A proline stood out in the binding site, on a loop of the target, a helix-turn-helix transcriptional regulator from Acinetobacter. The binder was a nanobody, numbered here sequentially along its chain. All structures and effects were computed predictions, and none was measured.

Target: MGVMHKFDIDPRISPKQFMELLGCKTTCFYGKIKRGEIKKPYYDGKKITYWHASYVKEIVEKNKLLLCTRQI

Starting nanobody: EVQLVESGGGQVETGGSLRLSCQASGSTESIFLEAWFRQRPGKEREFVATILSRSGSTTYGSSVKGRFTISRDNAKSTVYLQMNSLKPEDTAVYYCYALYDDGTSWGQGTQVTVSS

The two are predicted to dock like this:
């Protein structure tokens, strides 16, 4: 018996999709991962990497809010 | 408040094809992405495919890549799942999903049965 985990039913986002949403090219994107600004991806098998859509939306919306805010 | 209405499920023989549809209504301009999931008998709900609303870019789960295609007709606010080369292990209830500004929505699911 167990509780169904929210993350098990979250759509998956590829690196290419994530970069498109951030407006960020490969070097910038993987730099963000290295600096801990974006967490490391999950794997589907050995080669396919992904993030959960809820996380991606949060990061994209946080980035958009910072661009819209003129203070600090 | 996005409502999703699914159609296209049914019974098909191994090697056959089906096309599922998911029509969205309500605040469809706020949709960030749409997706398909499925739940096979005795298994947890699993990811099938995602399509981003703005760019139309797609990604697939490893078990369906190369056989299934997610697509979107923006004019009809409808997402499709073209399923080709169907196998008995594709038998499942298929669910449409939308993520938008203020929340998420699921369709009620449509049964796909692939007979050998």
């Amino acid at each position: 018996m167990g509780v169904m985990h929210k993350f098990d039913i979250d759509p998956r986002i590829s690196p290419k999709q994530f970069m498109e949403l951030l407006g960020c090219k490969t070097t910038c994107f993987y730099g963000k991962i290295k600096r801990g600004e974006i967490k490391k991806p999950y794997y589907d098998g050995k080669k396919i990497t992904y993030w959960h859509a809820s996380y991606v939306k949060e990061i994209v919306e946080k980035n958009k809010l910072l661009l819209c805010t003129r203070q600090i | 408040e996005v409502q999703l209405v699914e159609s296209g499920g049914g019974q098909v023989e191994t090697g056959g094809s089906l096309r599922l549809s998911c029509q969205a209504s309500g605040s469809t301009e706020s949709i960030f992405l749409e997706a398909w999931f499925r739940q096979r008998p005795g298994k947890e709900r699993e990811f099938v495919a995602t399509i981003l609303s703005r760019s139309g870019s797609t990604t697939y789960g490893s078990s369906v890549k190369g056989r299934f295609t997610i697509s979107r007709d923006n004019a009809k606010s409808t997402v499709y799942l073209q399923m080709n080369s169907l196998k008995p292990e594709d038998t499942a209830v298929y669910y449409c999903y939308a993520l938008y500004d203020d929340g998420t929505s699921w369709g009620q699911g449509t049964q796909v049965t692939v007979s050998s």

That proline, the target's P11, lay against binder residues L33, A35, F37, F47 and Y97. The binder's CDR2 met target helix residues Q17, E20 and L21, while CDR3 reached A53 and K57. Each mutant was built on the template, the best design so far, and compared with it.

## L52R

With L52R applied, predicted binding was greatly reduced. The template's L52, in CDR2, packed against the target's Q17 and L21. The mutant could not be placed reliably, so its contacts were unknown, but a long, charged side chain probably suited this partly nonpolar patch poorly.

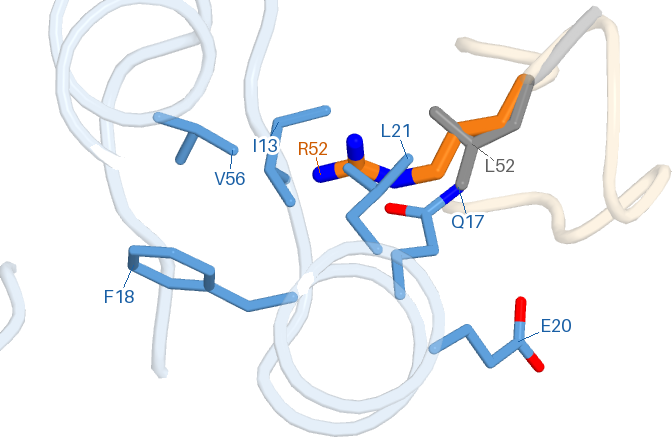
L52R overlaid on the template's pose near Q17, E20 and L21, with the old side chain gray, the new one orange and target residues blue. These views use one predicted model apiece and draw its polar contacts as dashes; the text counts only contacts that most of the models share.

## L52H

The L52H substitution sharply decreased the binder's predicted affinity. Again no trustworthy pose emerged. Histidine's flat, polar ring was presumably a poor replacement for leucine against the target's Q17 and L21.

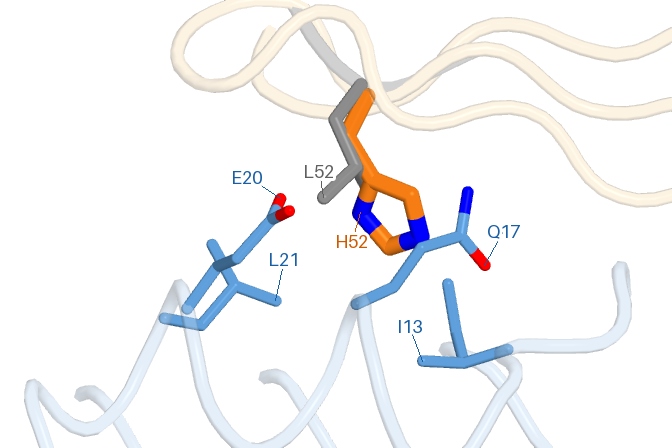
L52H overlaid on the template's pose beside Q17 and L21.

## L33D

The L33D form was predicted to perform far worse than the template. L33, in CDR1, had rested on the target's P11 and I13. The mutant's placement was uncertain, but burying a carboxylate against these nonpolar residues would likely be costly.

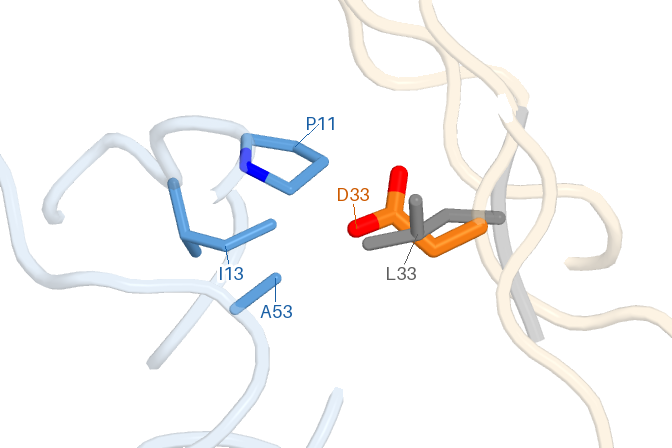
L33D overlaid on the template's pose near P11 and I13.

## T59W, Y97I and D101Y

For the T59W, Y97I and D101Y mutant, computed binding strength shrank greatly. In the template, CDR2's T59 lay against the target's Q17, while in CDR3 Y97 covered P11 and D101 sat near the like-charged E61. With no dependable pose and all the substitutions made together, the loss could not be traced to any one.

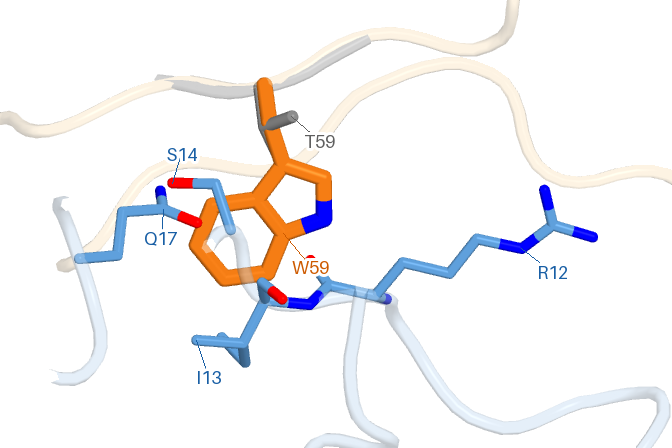
T59W overlaid on the template's pose near S14 and Q17.

## L52A

The computation for L52A gave much weaker binding. No convincing complex formed in the model. Alanine added neither charge nor bulk, which suggested that losing leucine's packing on the target's Q17 and L21 was damaging in itself.

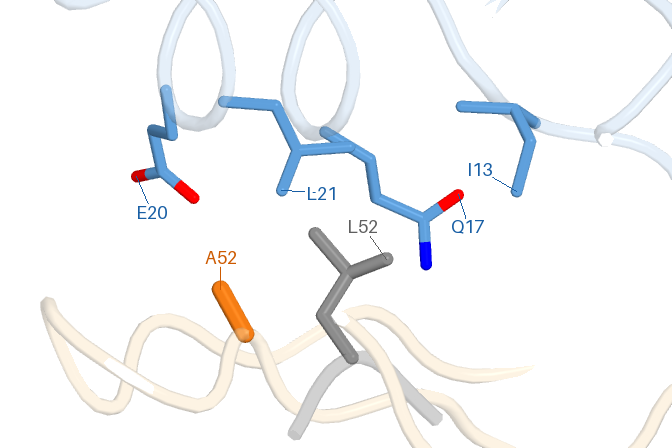
L52A with target residues Q17 and L21.

## S57T

With S57T applied, predicted binding was roughly maintained. CDR2's S57 hydrogen-bonded to the target's E20 and, through backbone, to Q17. Threonine kept both bonds and added packing on K16, Q17 and E20, while the binder's T59 reached S14. The extra contact brought no clear benefit, and the template stayed.

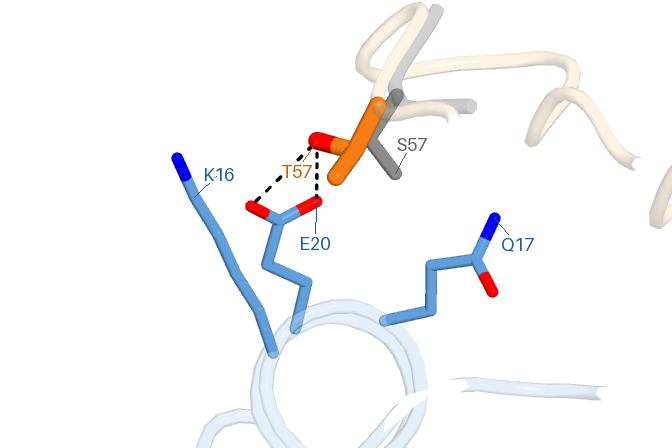
S57T with target residues K16, Q17 and E20.

## L52F

The L52F substitution decreased the binder's predicted affinity. Phenylalanine still covered the target's Q17 and L21 and also reached I13, but the binder's S57 lost its hydrogen bond to E20. The ring seemed to supply the right nonpolar character in the wrong shape.

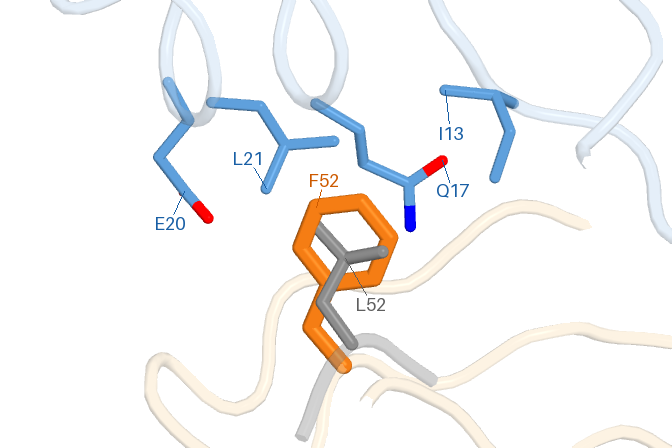
L52F with target residues I13, Q17, E20 and L21.

## L33M

The L33M form was predicted to perform worse than the template. Methionine retained leucine's contacts with the target's P11 and I13 and extended to A53. The contacts did not explain the decline, though a more flexible chain may have cost more to hold in place.

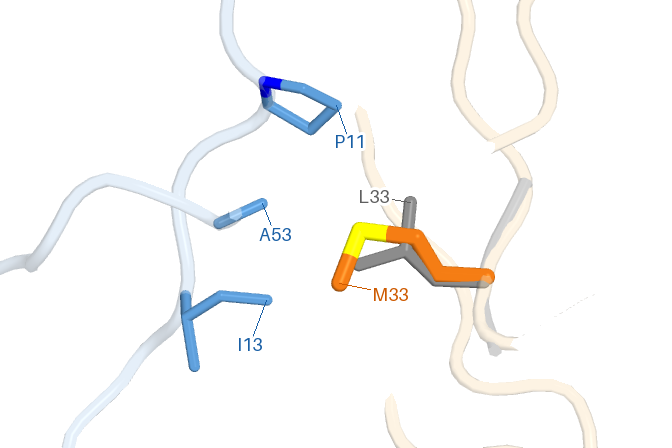
L33M with target residues P11, I13 and A53.

## T58I

For the T58I mutant, computed binding strength fell. This CDR2 position only grazed the target's Q17 before and after, and the binder's T50 gained packing on P11. Neither observation accounted for the loss.

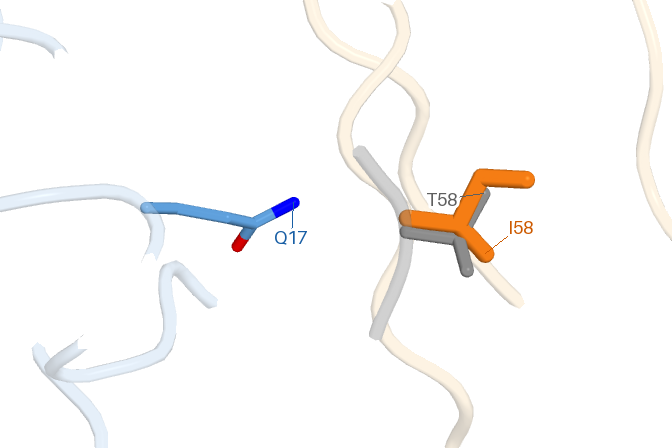
T58I beside the target's Q17.

## T58V

The computation for T58V gave essentially unaltered binding. Valine, close to threonine in size and shape, likewise just brushed the target's Q17. The hydroxyl appeared dispensable, but the substitution was not kept.

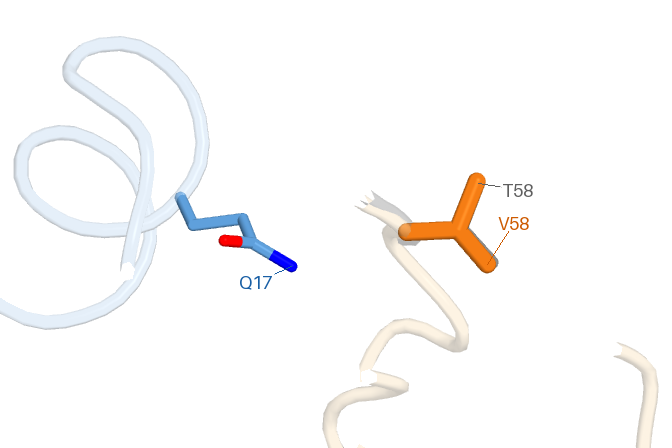
T58V beside the target's Q17.

## S57K

With S57K applied, predicted binding stayed about level. Lysine replaced serine's hydrogen bond to the target's E20 with a salt bridge, kept the backbone bond to Q17 and packed along K16, Q17 and E20. The binder's L52 also met E20. The charge pair may have repaid little more than the cost of shedding water, and the template was unchanged.

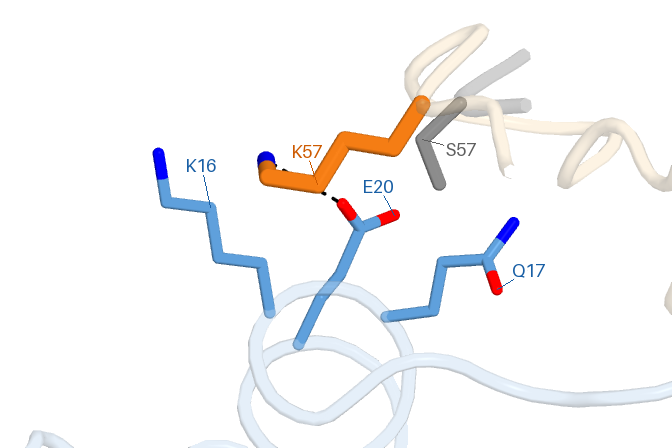
S57K with target residues K16, Q17 and E20.

## Y100F

The Y100F substitution increased the binder's predicted affinity. Both tyrosine and phenylalanine at this CDR3 position made only glancing contact with the target's K57, so the interface offered no explanation. Removing the hydroxyl may have affected how the loop sat. This mutant became the template.

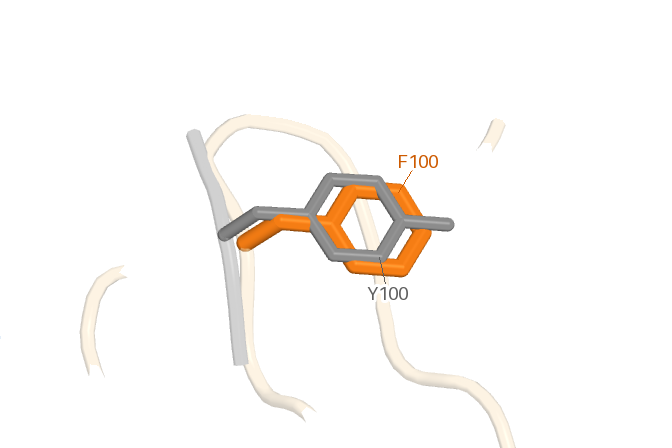
Y100F, with no target residue near enough to be drawn.

## T50P, S57N and L99R

The T50P, S57N and L99R form was predicted to perform far worse than the template, and its pose was unresolved. In CDR2, T50 had hydrogen-bonded to the backbone of the target's R12, and S57 to Q17 and E20. CDR3's L99 had leaned on K57. Proline lacks threonine's hydroxyl, and arginine would bring positive charge near a lysine, but neither effect was isolated.

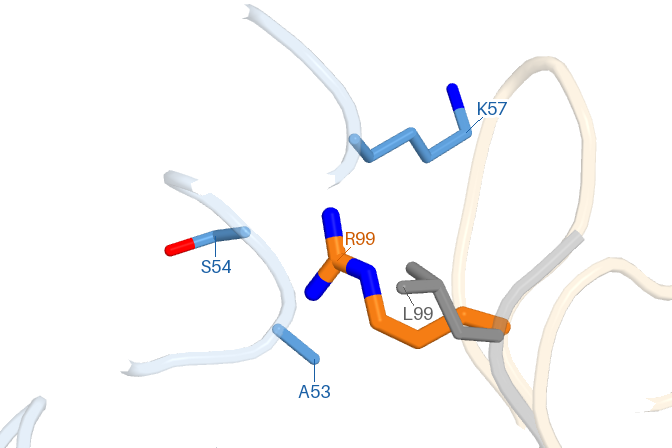
L99R overlaid on the template's pose near A53, S54 and K57.

## L52K

For the L52K mutant, computed binding strength dropped steeply. Like arginine, lysine yielded no credible pose. The target's nearby E20 apparently could not compensate for putting a charge where leucine had covered Q17 and L21.

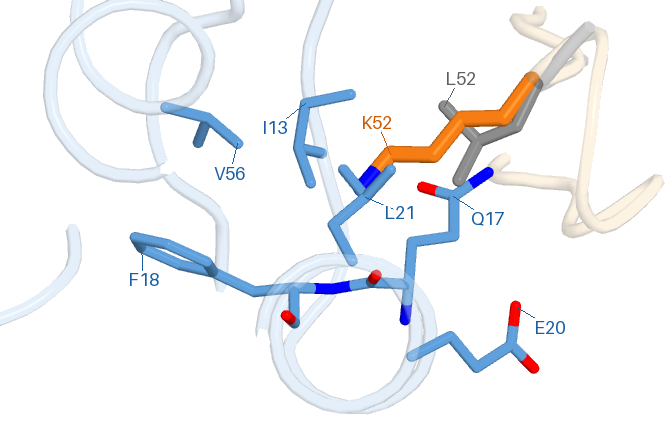
L52K overlaid on the template's pose near Q17, E20 and L21.

## L33M, S57N and D101W

The computation for L33M, S57N and D101W together gave weaker binding. M33 added the target's I13 to leucine's contact with P11, and N57 kept serine's hydrogen bonds while touching K16. Where D101 had skimmed the target's K57, W101 packed on K57 and V60. It also made a backbone hydrogen bond to K57, as did the binder's F100. These gains did not explain the result. L33M had been unfavorable alone on the earlier template and may have contributed.

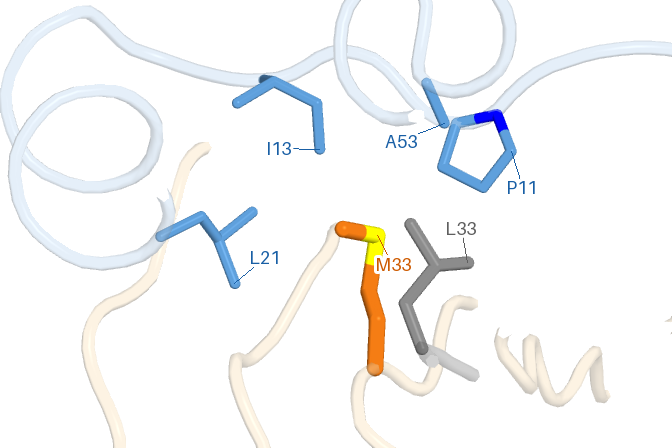
L33M with target residues P11, I13, L21 and A53.

## L99M

With L99M applied, predicted binding was enhanced. In this template, CDR3's L99 touched only the target's K57, whereas methionine lay across A53, S54 and K57. The binder's T59 also gained contact with S14. An unbranched, flexible side chain probably followed this helix surface better. L99M joined Y100F in the template.

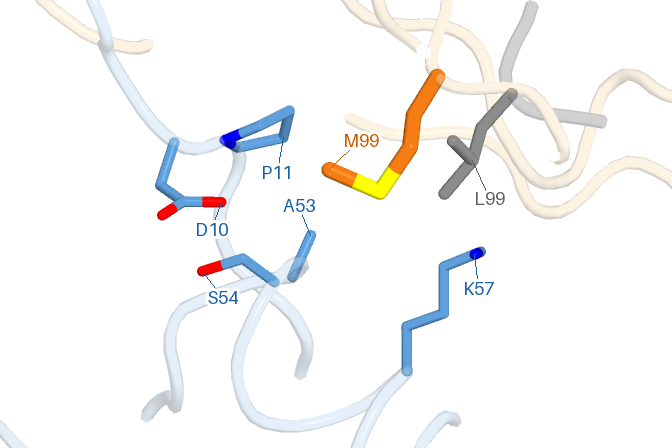
L99M with target residues A53, S54 and K57.

## F32L, S55Y and D101K

Together, F32L, S55Y and D101K increased the binder's predicted affinity. In CDR1, L32 kept phenylalanine's contact with the target's K57 but gave up L21. In CDR2, S55 had hydrogen-bonded to E20, and Y55 both packed on that residue and bonded to its backbone. K101 preserved the backbone bond to K57 that D101 made in this template. The binder's F100 gained such a bond, while M99 lost contact with S54.

Tyrosine's broader contact may have helped, as may removing an acid that had initially sat near the target's E61, but no substitution could be credited separately. All were carried forward.

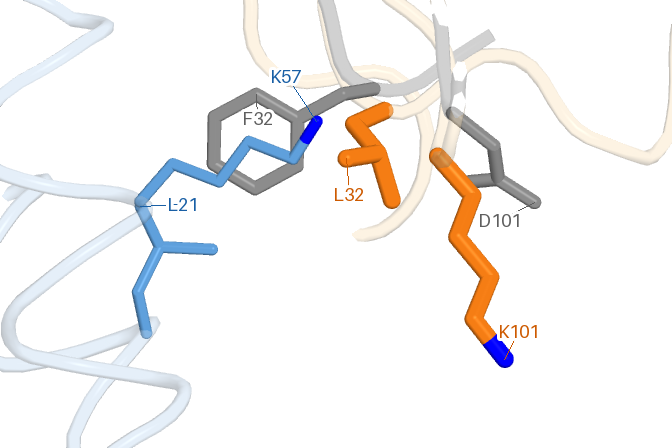
F32L and D101K with target residues L21 and K57.

## L52T

The L52T form was predicted to perform far worse than the template. No reliable placement was found. Threonine, shorter and more polar than leucine, presumably could not cover the target's Q17 and L21.

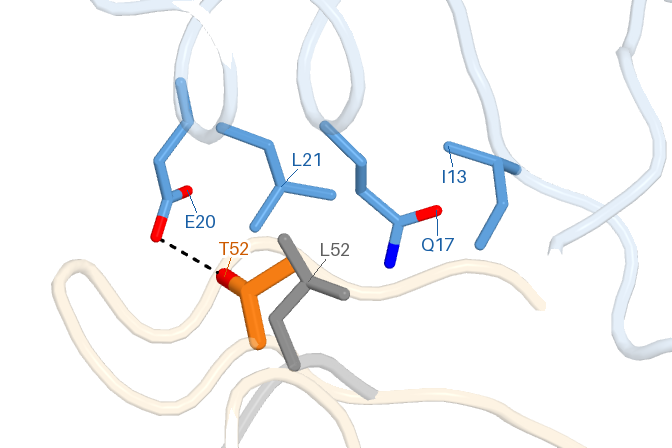
L52T overlaid on the template's pose beside Q17 and L21.

## The final design

The best design carried F32L, S55Y, L99M, Y100F and D101K. It had a confidently modelled interface and was predicted to bind far better than the starting nanobody.

Final nanobody: EVQLVESGGGQVETGGSLRLSCQASGSTESILLEAWFRQRPGKEREFVATILSRYGSTTYGSSVKGRFTISRDNAKSTVYLQMNSLKPEDTAVYYCYAMFKDGTSWGQGTQVTVSS

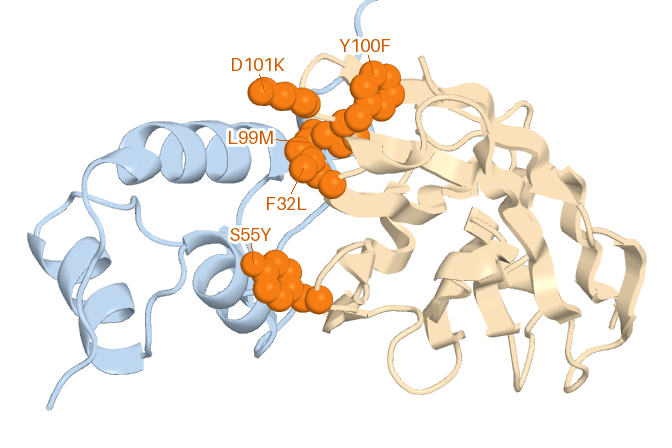
The final complex, with the target pale blue, the binder pale orange and side chains that differ from the start as orange spheres.

## What the target wants

The predictions favored a nonpolar cradle for the target's P11 and its neighbors, supplied by binder residues L33, A35, F37, F47, Y97 and W106. At binder position 33, leucine beat methionine and, by far, aspartate. The clearest preference was for leucine at 52, against the target's Q17 and L21. Charged, polar and small replacements there fared far worse, and even phenylalanine lost ground.

Around these contacts, the models retained hydrogen bonds from the binder's T50 to the target's R12 backbone, from S57 to Q17 and E20, and from S62 to D44. Binder position 57 accepted serine, threonine or lysine, and 58 tolerated valine but fared worse with isoleucine. Near the target's A53 and K57, the predictions favored methionine at 99 and phenylalanine at 100, while L32, Y55 and K101 were supported only as a set. They argued against putting charge on the nonpolar patches, and against adding bulk merely to make more contacts.